Mutating a minibinder against a fibrinogen C-terminal domain

The target is a fibrinogen C-terminal domain-containing protein from Euteleostomi.

Target sequence: FLKNHHCANIFLLKGGKREEEKPFRDCADVYHAGFNKSGIYTIYINNMPEPKKVFCNMDINGGGWTVIQHREDGSLDFQRGWKEYKMGFGNPSGEYWLGNEFIFAITSQRQYTLRIELMDWEGNRAYSQYDRFHIGNEKQNYR

Starting binder sequence: MIIELPRDPNRLTIYDDDGDPLLEIVRTDDPNRLDVTAFDDDPLDGFPFGPGVPLRELTLLLRR

Folding the sequences together gives this model.
């Protein structure tokens, strides 16, 4: 019947190494758990019914950055309605918007820094950072 | 710090604690171009911004 390899795969498929490990709440948790490579990870946002796949940037200034929006090639249509901006659209492997409800849930738990990165077609880069970033809930129009 | 995205899917505006704008990024009808307006003297440290700046990438990131 089943072998030890099957049991090991089951542990890996259940999204963690050990049953005592906490779920990742954001990319900072992913980074502190020892995952230092940028890529797609699953996070569990409080008060949200399902886990969310996000891109984590581990290269910028000590890692642990949760990407909430990425635009790079114009392949994704960003002319969306309220529900799509609320719930998110696109794919973390390319262009996407995480969703205002998820951004609200994340930033209502702790203080977050918003970082904005820009690049032009000649490769020139710039950034800005804003401490204590947060948005309101849906009744407040996510302000 | 306040972001106003849901009312206008084509516009991102960042405000200070007094409600004055700091940075505004507006989608144009060209998918490869965003209008970037900095309301401070140099909030993006020397990057040349203004109407119709052709931006290749725009990324928003959060960290605690």
């Amino acid at each position: 019947f089943l072998k030890n390899h099957h049991c090991a795969n089951i542990f890996l498929l259940k999204g963690g190494k050990r049953e005592e490990e906490k779920p990742f709440r954001d990319c900072a948790d992913v980074y502190h758990a020892g995952f230092n490579k940028s890529g797609i990870y699953t996070i569990y946002i409080n008060n949200m019914p399902e886990p969310k796949k996000v891109f984590c940037n581990m290269d910028i200034n000590g890692g642990g950055w949760t990407v909430i929006q990425h635009r790079e090639d114009g392949s994704l249509d960003f002319q969306r309605g309220w529900k799509e901006y609320k719930m998110g659209f696109g794919n973390p492997s390319g262009e996407y918007w995480l969703g205002n409800e998820f951004i609200f849930a994340i930033t209502s738990q702790r203080q977050y820094t918003l970082r904005i990165e820009l690049m032009d077609w000649e490769g020139n880069r710039a950034y800005s950072q804003y401490d204590r970033f947060h948005i309101g809930n849906e009744k407040q129009n996510y302000r | 710090m306040i972001i106003e995205l849901p009312r206008d899917p084509n516009r991102l505006t960042i405000y200070d604690d007094d409600g004055d704008p700091l940075l505004e990024i507006v989608r144009t009808d060209d998918p490869n171009r965003l209008d970037v307006t900095a309301f401070d003297d140099d909030p993006l440290d020397g990057f040349p911004f203004g109407p119709g700046v052709p931006l290749r990438e725009l990324t928003l990131l959060l960290r605690r």

Nothing here was measured: every structure and every effect on binding is a prediction.

The first mutant changed the binder's glutamate 57 to leucine and arginine 63 to isoleucine, both in its C-terminal strand. Glu57 lay against the target's Met119 and like-charged Glu72, while Arg63 hydrogen-bonded to the target's backbone at Asn61 and Gly63. The predicted verdict was a setback, so the starting design remained the running best. No reliable complex emerged. Isoleucine cannot make arginine's side-chain hydrogen bonds, which may have mattered, though either mutation could have been responsible.

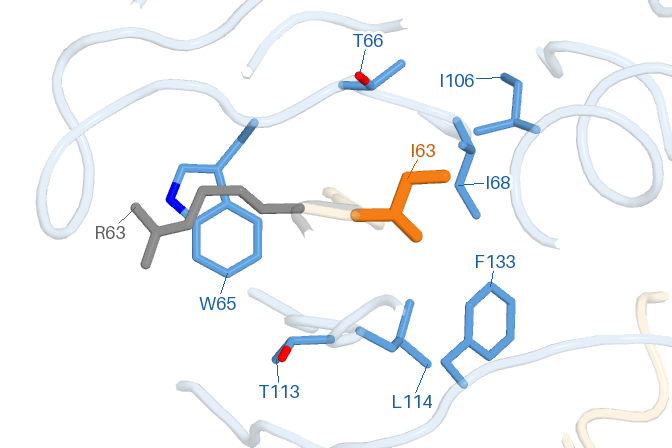
Arginine 63 to isoleucine near the target's Trp65 and Thr113, with the old side chain gray, the new one orange and target residues blue. Only one of the repeated predictions is pictured each time, with dashes for its possible hydrogen bonds; the text counts only contacts that most of the models share.

In the same strand, leucine 58 went to lysine and arginine 64 to asparagine. Leu58 touched the target's Leu118 and bonded through its backbone to Arg71; Arg64 formed salt bridges with the target's Asp26 and Asp29. Under these mutations, predicted affinity moved downward. The binder's placement became uncertain. Both changes altered charge, and one plausible cost was putting a positive lysine beside the target's Arg71 and nonpolar Leu118.

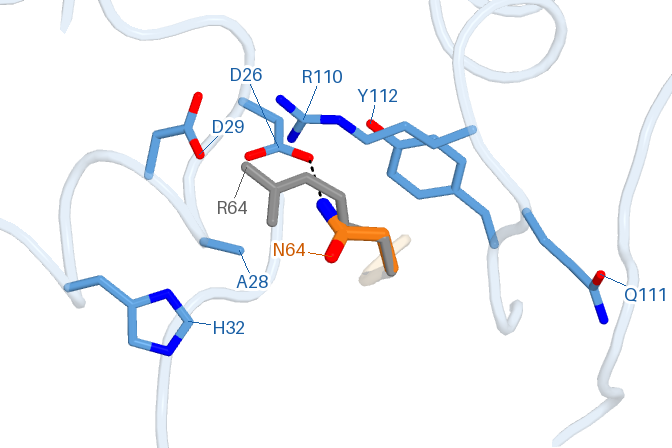
Arginine 64 to asparagine, with the target's Asp26, Asp29 and Arg110.

The next mutant combined proline 6 to glutamate, phenylalanine 47 to histidine, phenylalanine 49 to tyrosine and leucine 58 to tyrosine. Pro6 grazed the target's Trp82, loop residue Phe47 rested on its Arg125 and Ala126, Phe49 had no lasting contact, and Leu58 met its Leu118. Our model estimated that the set left binding about the same, and it was not kept. His47 hydrogen-bonded to the target's Asp120, Tyr49 reached its Leu118, and Tyr58 hydrogen-bonded to its Gln69. Losses, including Phe47's packing, may have offset these gains.

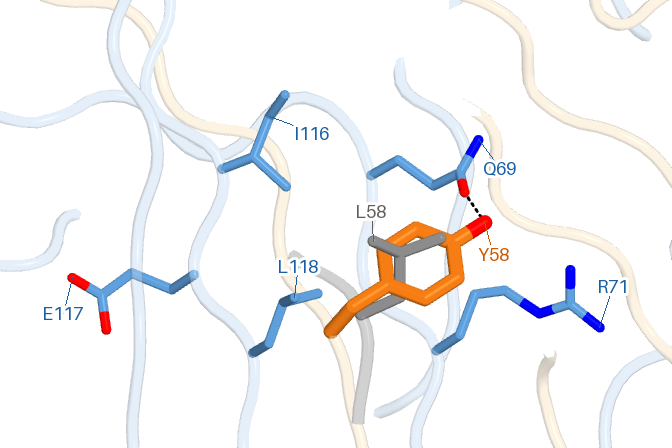
Leucine 58 to tyrosine, with the target's Gln69, Arg71 and Leu118.

Arginine 7 to phenylalanine was paired with leucine 58 to isoleucine. Arg7, in the binder's first strand, sat near the target's like-charged Arg143, and Leu58 on its Leu118. In this variant, predicted recognition of the target roughly equaled that of the running best, which stayed in place. Phe7 settled against the target's Trp82 and Tyr85, without evident benefit. Ile58 preserved leucine's contacts, as might be expected of a similarly sized hydrophobic residue.

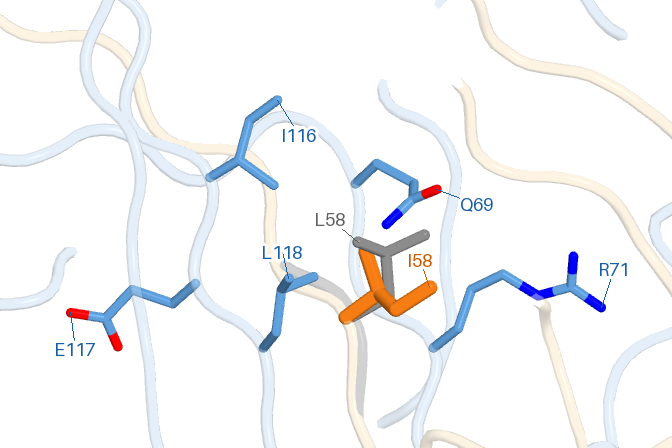
Leucine 58 to isoleucine, with the target's Gln69, Arg71 and Leu118.

Then came leucine 22 to phenylalanine and leucine 62 to glutamine. Leu22, in the third strand, leaned on the target's Tyr130, and Leu62 nestled among its Ile68, Leu114 and Phe133. What the pair did to modelled binding was weaken it greatly. No dependable binding arrangement was found. A polar amide is costly to bury among nonpolar side chains, making Gln62 a likely culprit, although the bulkier Phe22 could have contributed.

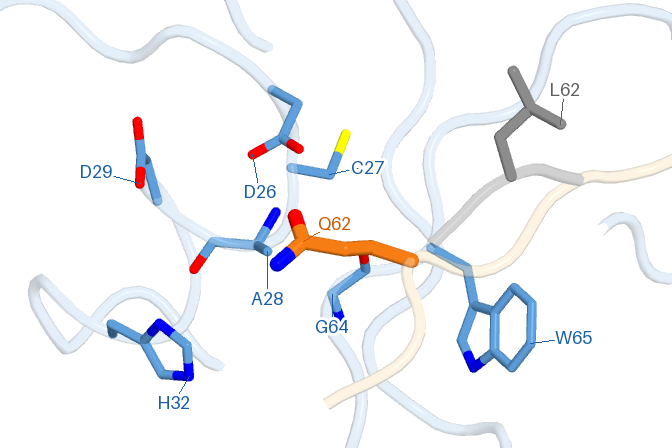
Leucine 62 to glutamine, overlaid on the earlier pose, with the target's Asp26, Gly64 and Trp65.

Another mutant carried threonine 59 to tryptophan and arginine 64 to glutamine. Thr59, in the C-terminal strand, touched the target's Val67 and hydrogen-bonded to its His70, while Arg64 paired with its Asp26 and Asp29. Once these were in the sequence, predicted affinity was much lower. The model could not place the binder with confidence. Tryptophan may have been too large for threonine's site, but its effect was not separated from that of Gln64.

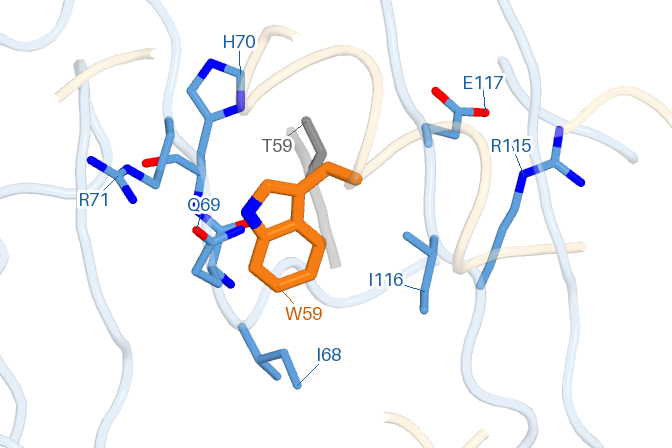
Threonine 59 to tryptophan, overlaid on the earlier pose, with the target's His70, Arg115 and Glu117.

Arginine 7 to alanine was tested alone, removing the positive charge near the target's Arg143. In summary, the prediction was a neutral change, and the mutation was set aside. Ala7 made no persistent contact. Apparently the nearby like charge had cost little, perhaps because long, flexible side chains can move apart.

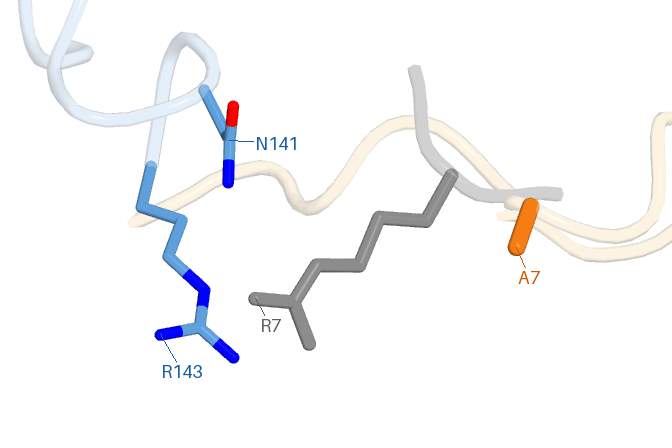
Arginine 7 to alanine, with the target's Asn141 and Arg143.

Arginine 7 to alanine was then joined by leucine 62 to isoleucine. The old residues lay, respectively, near the target's Arg143 and against its Ile68, Leu114 and Phe133. Under this pair, computed affinity hardly moved, and neither mutation was retained. Ile62 held leucine's contacts and also reached the target's Ile106 and Tyr112. This pocket seemed to accept either shape of hydrophobic side chain.

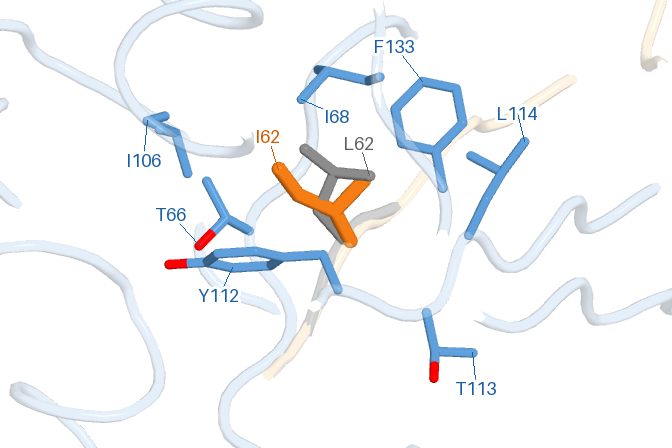
Leucine 62 to isoleucine, with the target's Ile68, Ile106, Tyr112, Leu114 and Phe133.

A broader mutant changed leucine 22 to isoleucine, leucine 23 to alanine, proline 31 to leucine and arginine 56 to isoleucine. Leu22 contacted the target's Tyr130, Leu23 only brushed it and Ile116, and Pro31 had no regular partner. Arg56 lay along the target's Met119, Asp120 and Trp121. Our model estimated that these mutations diminished binding. With no trustworthy complex to inspect, the cause stayed open; poorer packing at position 56 or a disturbed binder fold could each have played a part.

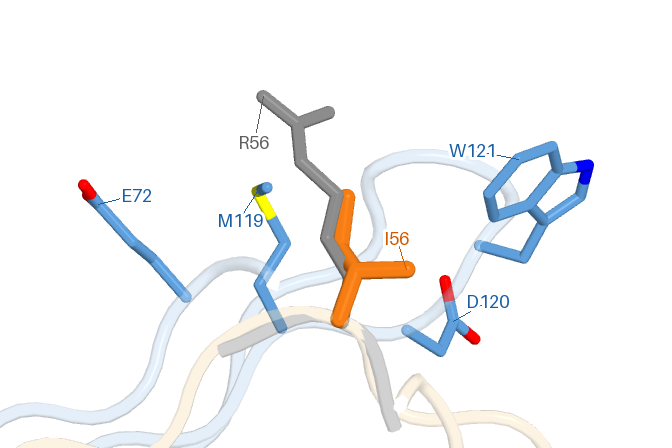
Arginine 56 to isoleucine, with the target's Met119, Asp120 and Trp121.

Phenylalanine 49 to tyrosine was next tried alone, at a loop position with no lasting target contact. In this variant, predicted recognition was about equal to that of the running best, still the starting design. Tyr49 also found no stable partner, so its added hydroxyl presumably had little to offer.

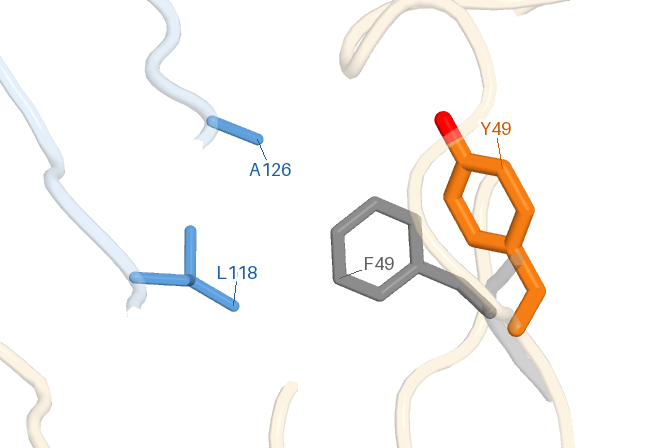
Phenylalanine 49 to tyrosine, with the target's Leu118 and Ala126.

Methionine 1 to leucine, leucine 23 to valine, asparagine 32 to alanine and threonine 59 to glutamine came together. Met1 rested on the target's Tyr130 and Phe133, Leu23 skimmed its Ile116, Asn32 touched its Trp121, and Thr59 hydrogen-bonded to its His70. The predicted effect on binding was to weaken it sharply. No convincing pose resulted. Blame could not be assigned, but this was another large drop that involved replacing Thr59.

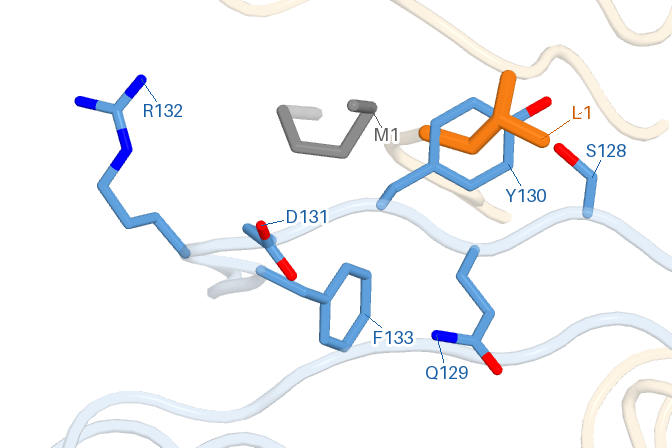
Methionine 1 to leucine, overlaid on the earlier pose, with the target's Tyr130 and Phe133.

Threonine 59 to glutamine was also combined with leucine 5 to valine. Leu5, in the first strand, touched the target's Trp97, and Thr59 its Val67 and His70. With both in the sequence, expected affinity was far lower. The complex was again uncertain. Every mutant lacking Thr59 had fared very poorly, suggesting that its compact, strand-favoring shape and hydroxyl suited this site, though it was never mutated alone.

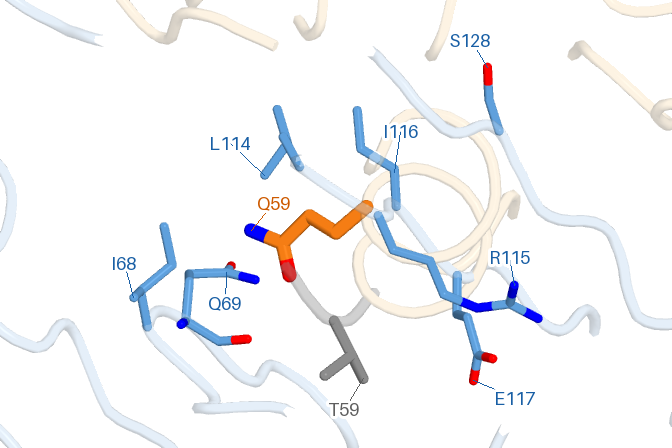
Threonine 59 to glutamine, overlaid on the earlier pose, with the target's Gln69, Arg115 and Glu117.

The following mutant had proline 6 to glutamate, phenylalanine 49 to tyrosine, leucine 60 to valine and leucine 62 to isoleucine. Pro6 and Phe49 made little or no contact. Leu60 lay against the target's Ile68, Gln69 and Ile116, and Leu62 against its Ile68, Leu114 and Phe133. The predicted verdict was an improvement, and all four mutations entered the running best.

Glu6 now leaned on the target's Trp82 and Tyr85, Val60 kept leucine's contacts, and Ile62 added the target's Ile106 and Tyr112. Valine and isoleucine branch close to the backbone and favor strands, so they may have steadied the pairing with the target. Only Val60 had not already appeared in a neutral mutant, but the gain could have required the combination.

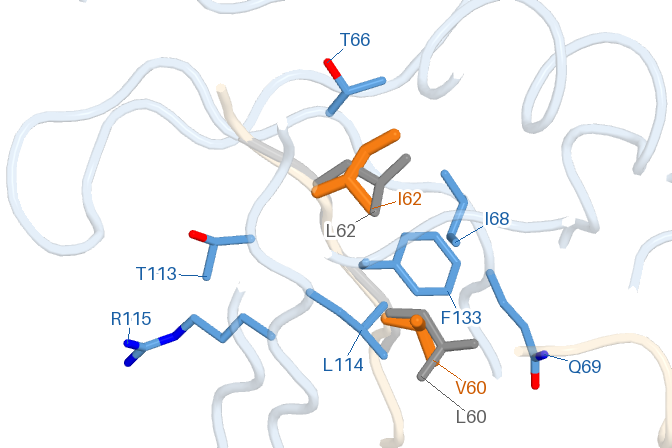
Leucine 62 to isoleucine and leucine 60 to valine, with the target's Ile68, Gln69, Leu114 and Phe133.

On this background, leucine 61 went to valine and arginine 64 to alanine. Leu61 touched the target's Asn57, Trp65, Val67 and Arg115, and Arg64 still formed salt bridges with its Asp26 and Asp29. Under these mutations, predicted affinity stayed about level, and they were not adopted. Val61 exchanged the target's Asn57 for Thr66, while Ala64 gave up the salt bridges. Those bridges thus seemed dispensable here, hinting that the earlier drops with Asn64 and Gln64 owed more to the accompanying mutations.

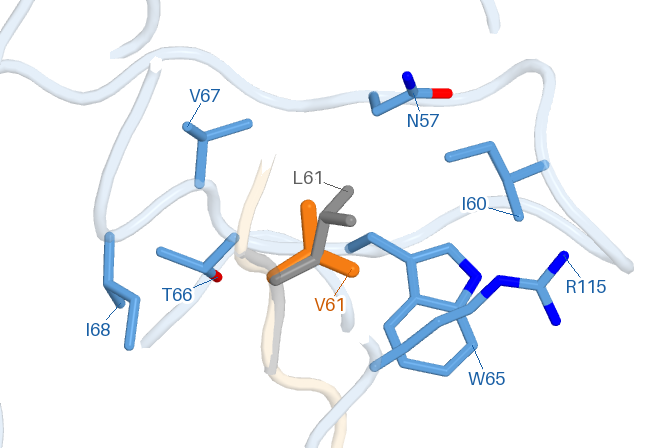
Leucine 61 to valine, with the target's Asn57, Trp65, Val67 and Arg115.

Leucine 55 to isoleucine was then paired with leucine 58 to tyrosine. Both leucines touched the target's Leu118, and Leu58 now also lay against its Arg71. Our model estimated that the pair boosted binding, and it became part of the running best. Ile55 kept the old contacts, while Tyr58 added packing and a hydrogen bond with the target's Gln69. A ring with a polar tip plausibly suited this partly polar patch. Still, Tyr58 had earlier appeared in a neutral mutant, so Ile55 or the background may have mattered.

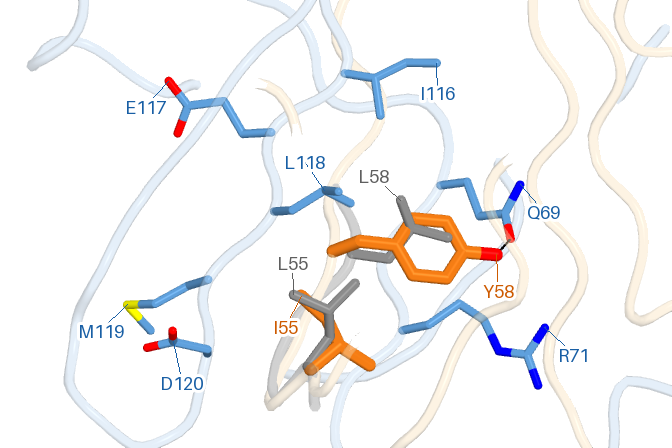
Leucine 58 to tyrosine and leucine 55 to isoleucine, with the target's Gln69, Arg71 and Leu118.

Arginine 27 to aspartate was made alone. Arg27, in the third strand, pressed against the target's Arg71, positive charge beside positive charge. In this variant, predicted recognition improved over the running best, and the mutation was carried forward. Asp27 formed a salt bridge with that same arginine. Some peripheral contacts shifted too, but turning repulsion into attraction was the likeliest explanation.

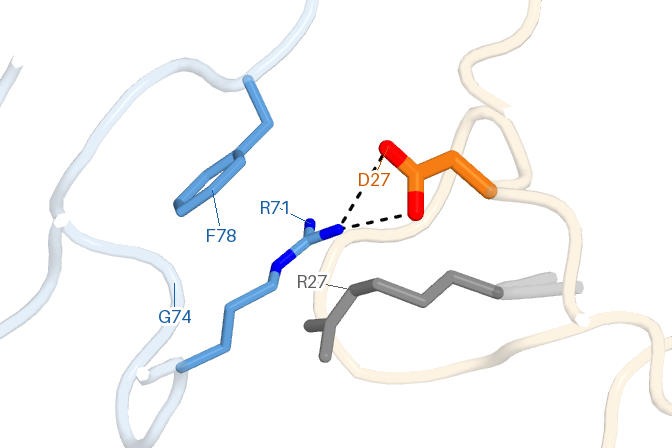
Arginine 27 to aspartate, with the target's Arg71, Gly74 and Phe78.

In the first strand, glutamate 4 went to tyrosine and aspartate 8 to threonine. Glu4 formed a salt bridge with the target's Arg143, and Asp8 only grazed its Gln79. What these mutations did to predicted binding was strengthen it, and both were kept. Tyr4 lay against the target's His134 and Arg143, whereas Thr8 made only slight contact with its Tyr85. The binder's Ile3 gained backbone hydrogen bonds with the target's Arg132 and His134, and its Arg7 hydrogen-bonded to the target's Gln69. Both new residues favor strands, so better backbone pairing may have outweighed the lost salt bridge.

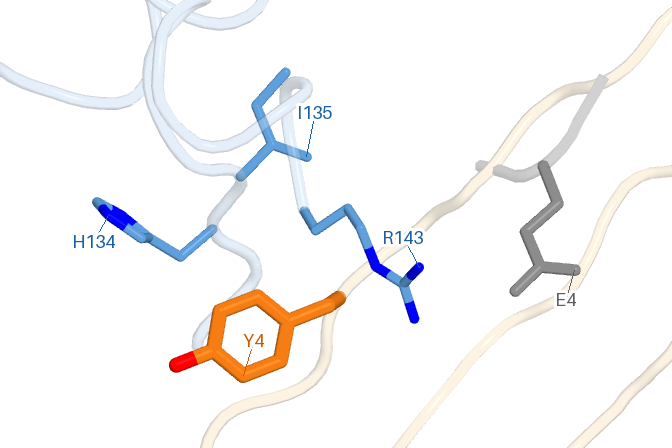
Glutamate 4 to tyrosine, with the old binder overlaid on the new pose beside the target's His134, Ile135 and Arg143.

That mutant was the best overall, predicted to bind far better than the start, with a confidently modelled interface. It carried Tyr4, Glu6, Thr8, Asp27, Tyr49, Ile55, Tyr58, Val60 and Ile62.

Final binder sequence: MIIYLERTPNRLTIYDDDGDPLLEIVDTDDPNRLDVTAFDDDPLDGFPYGPGVPIREYTVLIRR

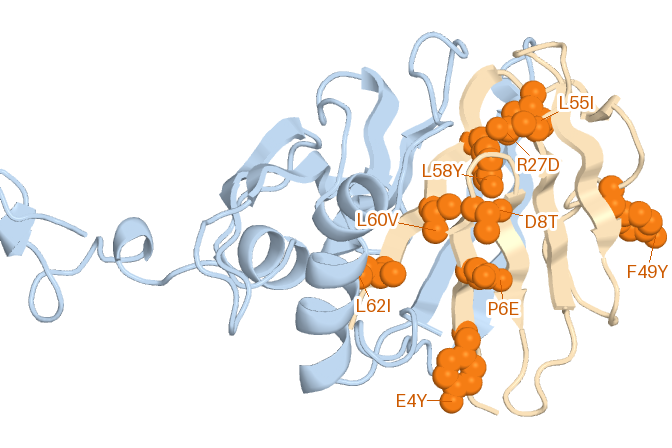
The whole final complex, with the target pale blue, the binder pale orange and side chains that differ from the start as orange spheres.

For this target, the predictions favored a binder strand, residues 56 to 63, hydrogen-bonded between the target's segments 66 to 71 and 113 to 119. Within it, they favored threonine at 59 beside the target's His70, branched hydrophobic residues at 60 and 62 facing its Ile68, Leu114 and Ile116, and a hydrophobic or aromatic residue at 58, with tyrosine in the best design. Beyond that strand, they favored aspartate at binder position 27 opposite the target's Arg71, the only gain traced to a single mutation. They also favored strand-forming residues near the binder's N-terminus, with an aromatic ring at 4 against the target's His134 and Arg143.

Binder positions 7, 49 and 64 appeared more forgiving. The predictions argued against positive charge at binder position 27 and, from combined mutations only, against lysine at 58, larger side chains at 59, a polar residue at 62, and isoleucine in place of Arg56 or Arg63.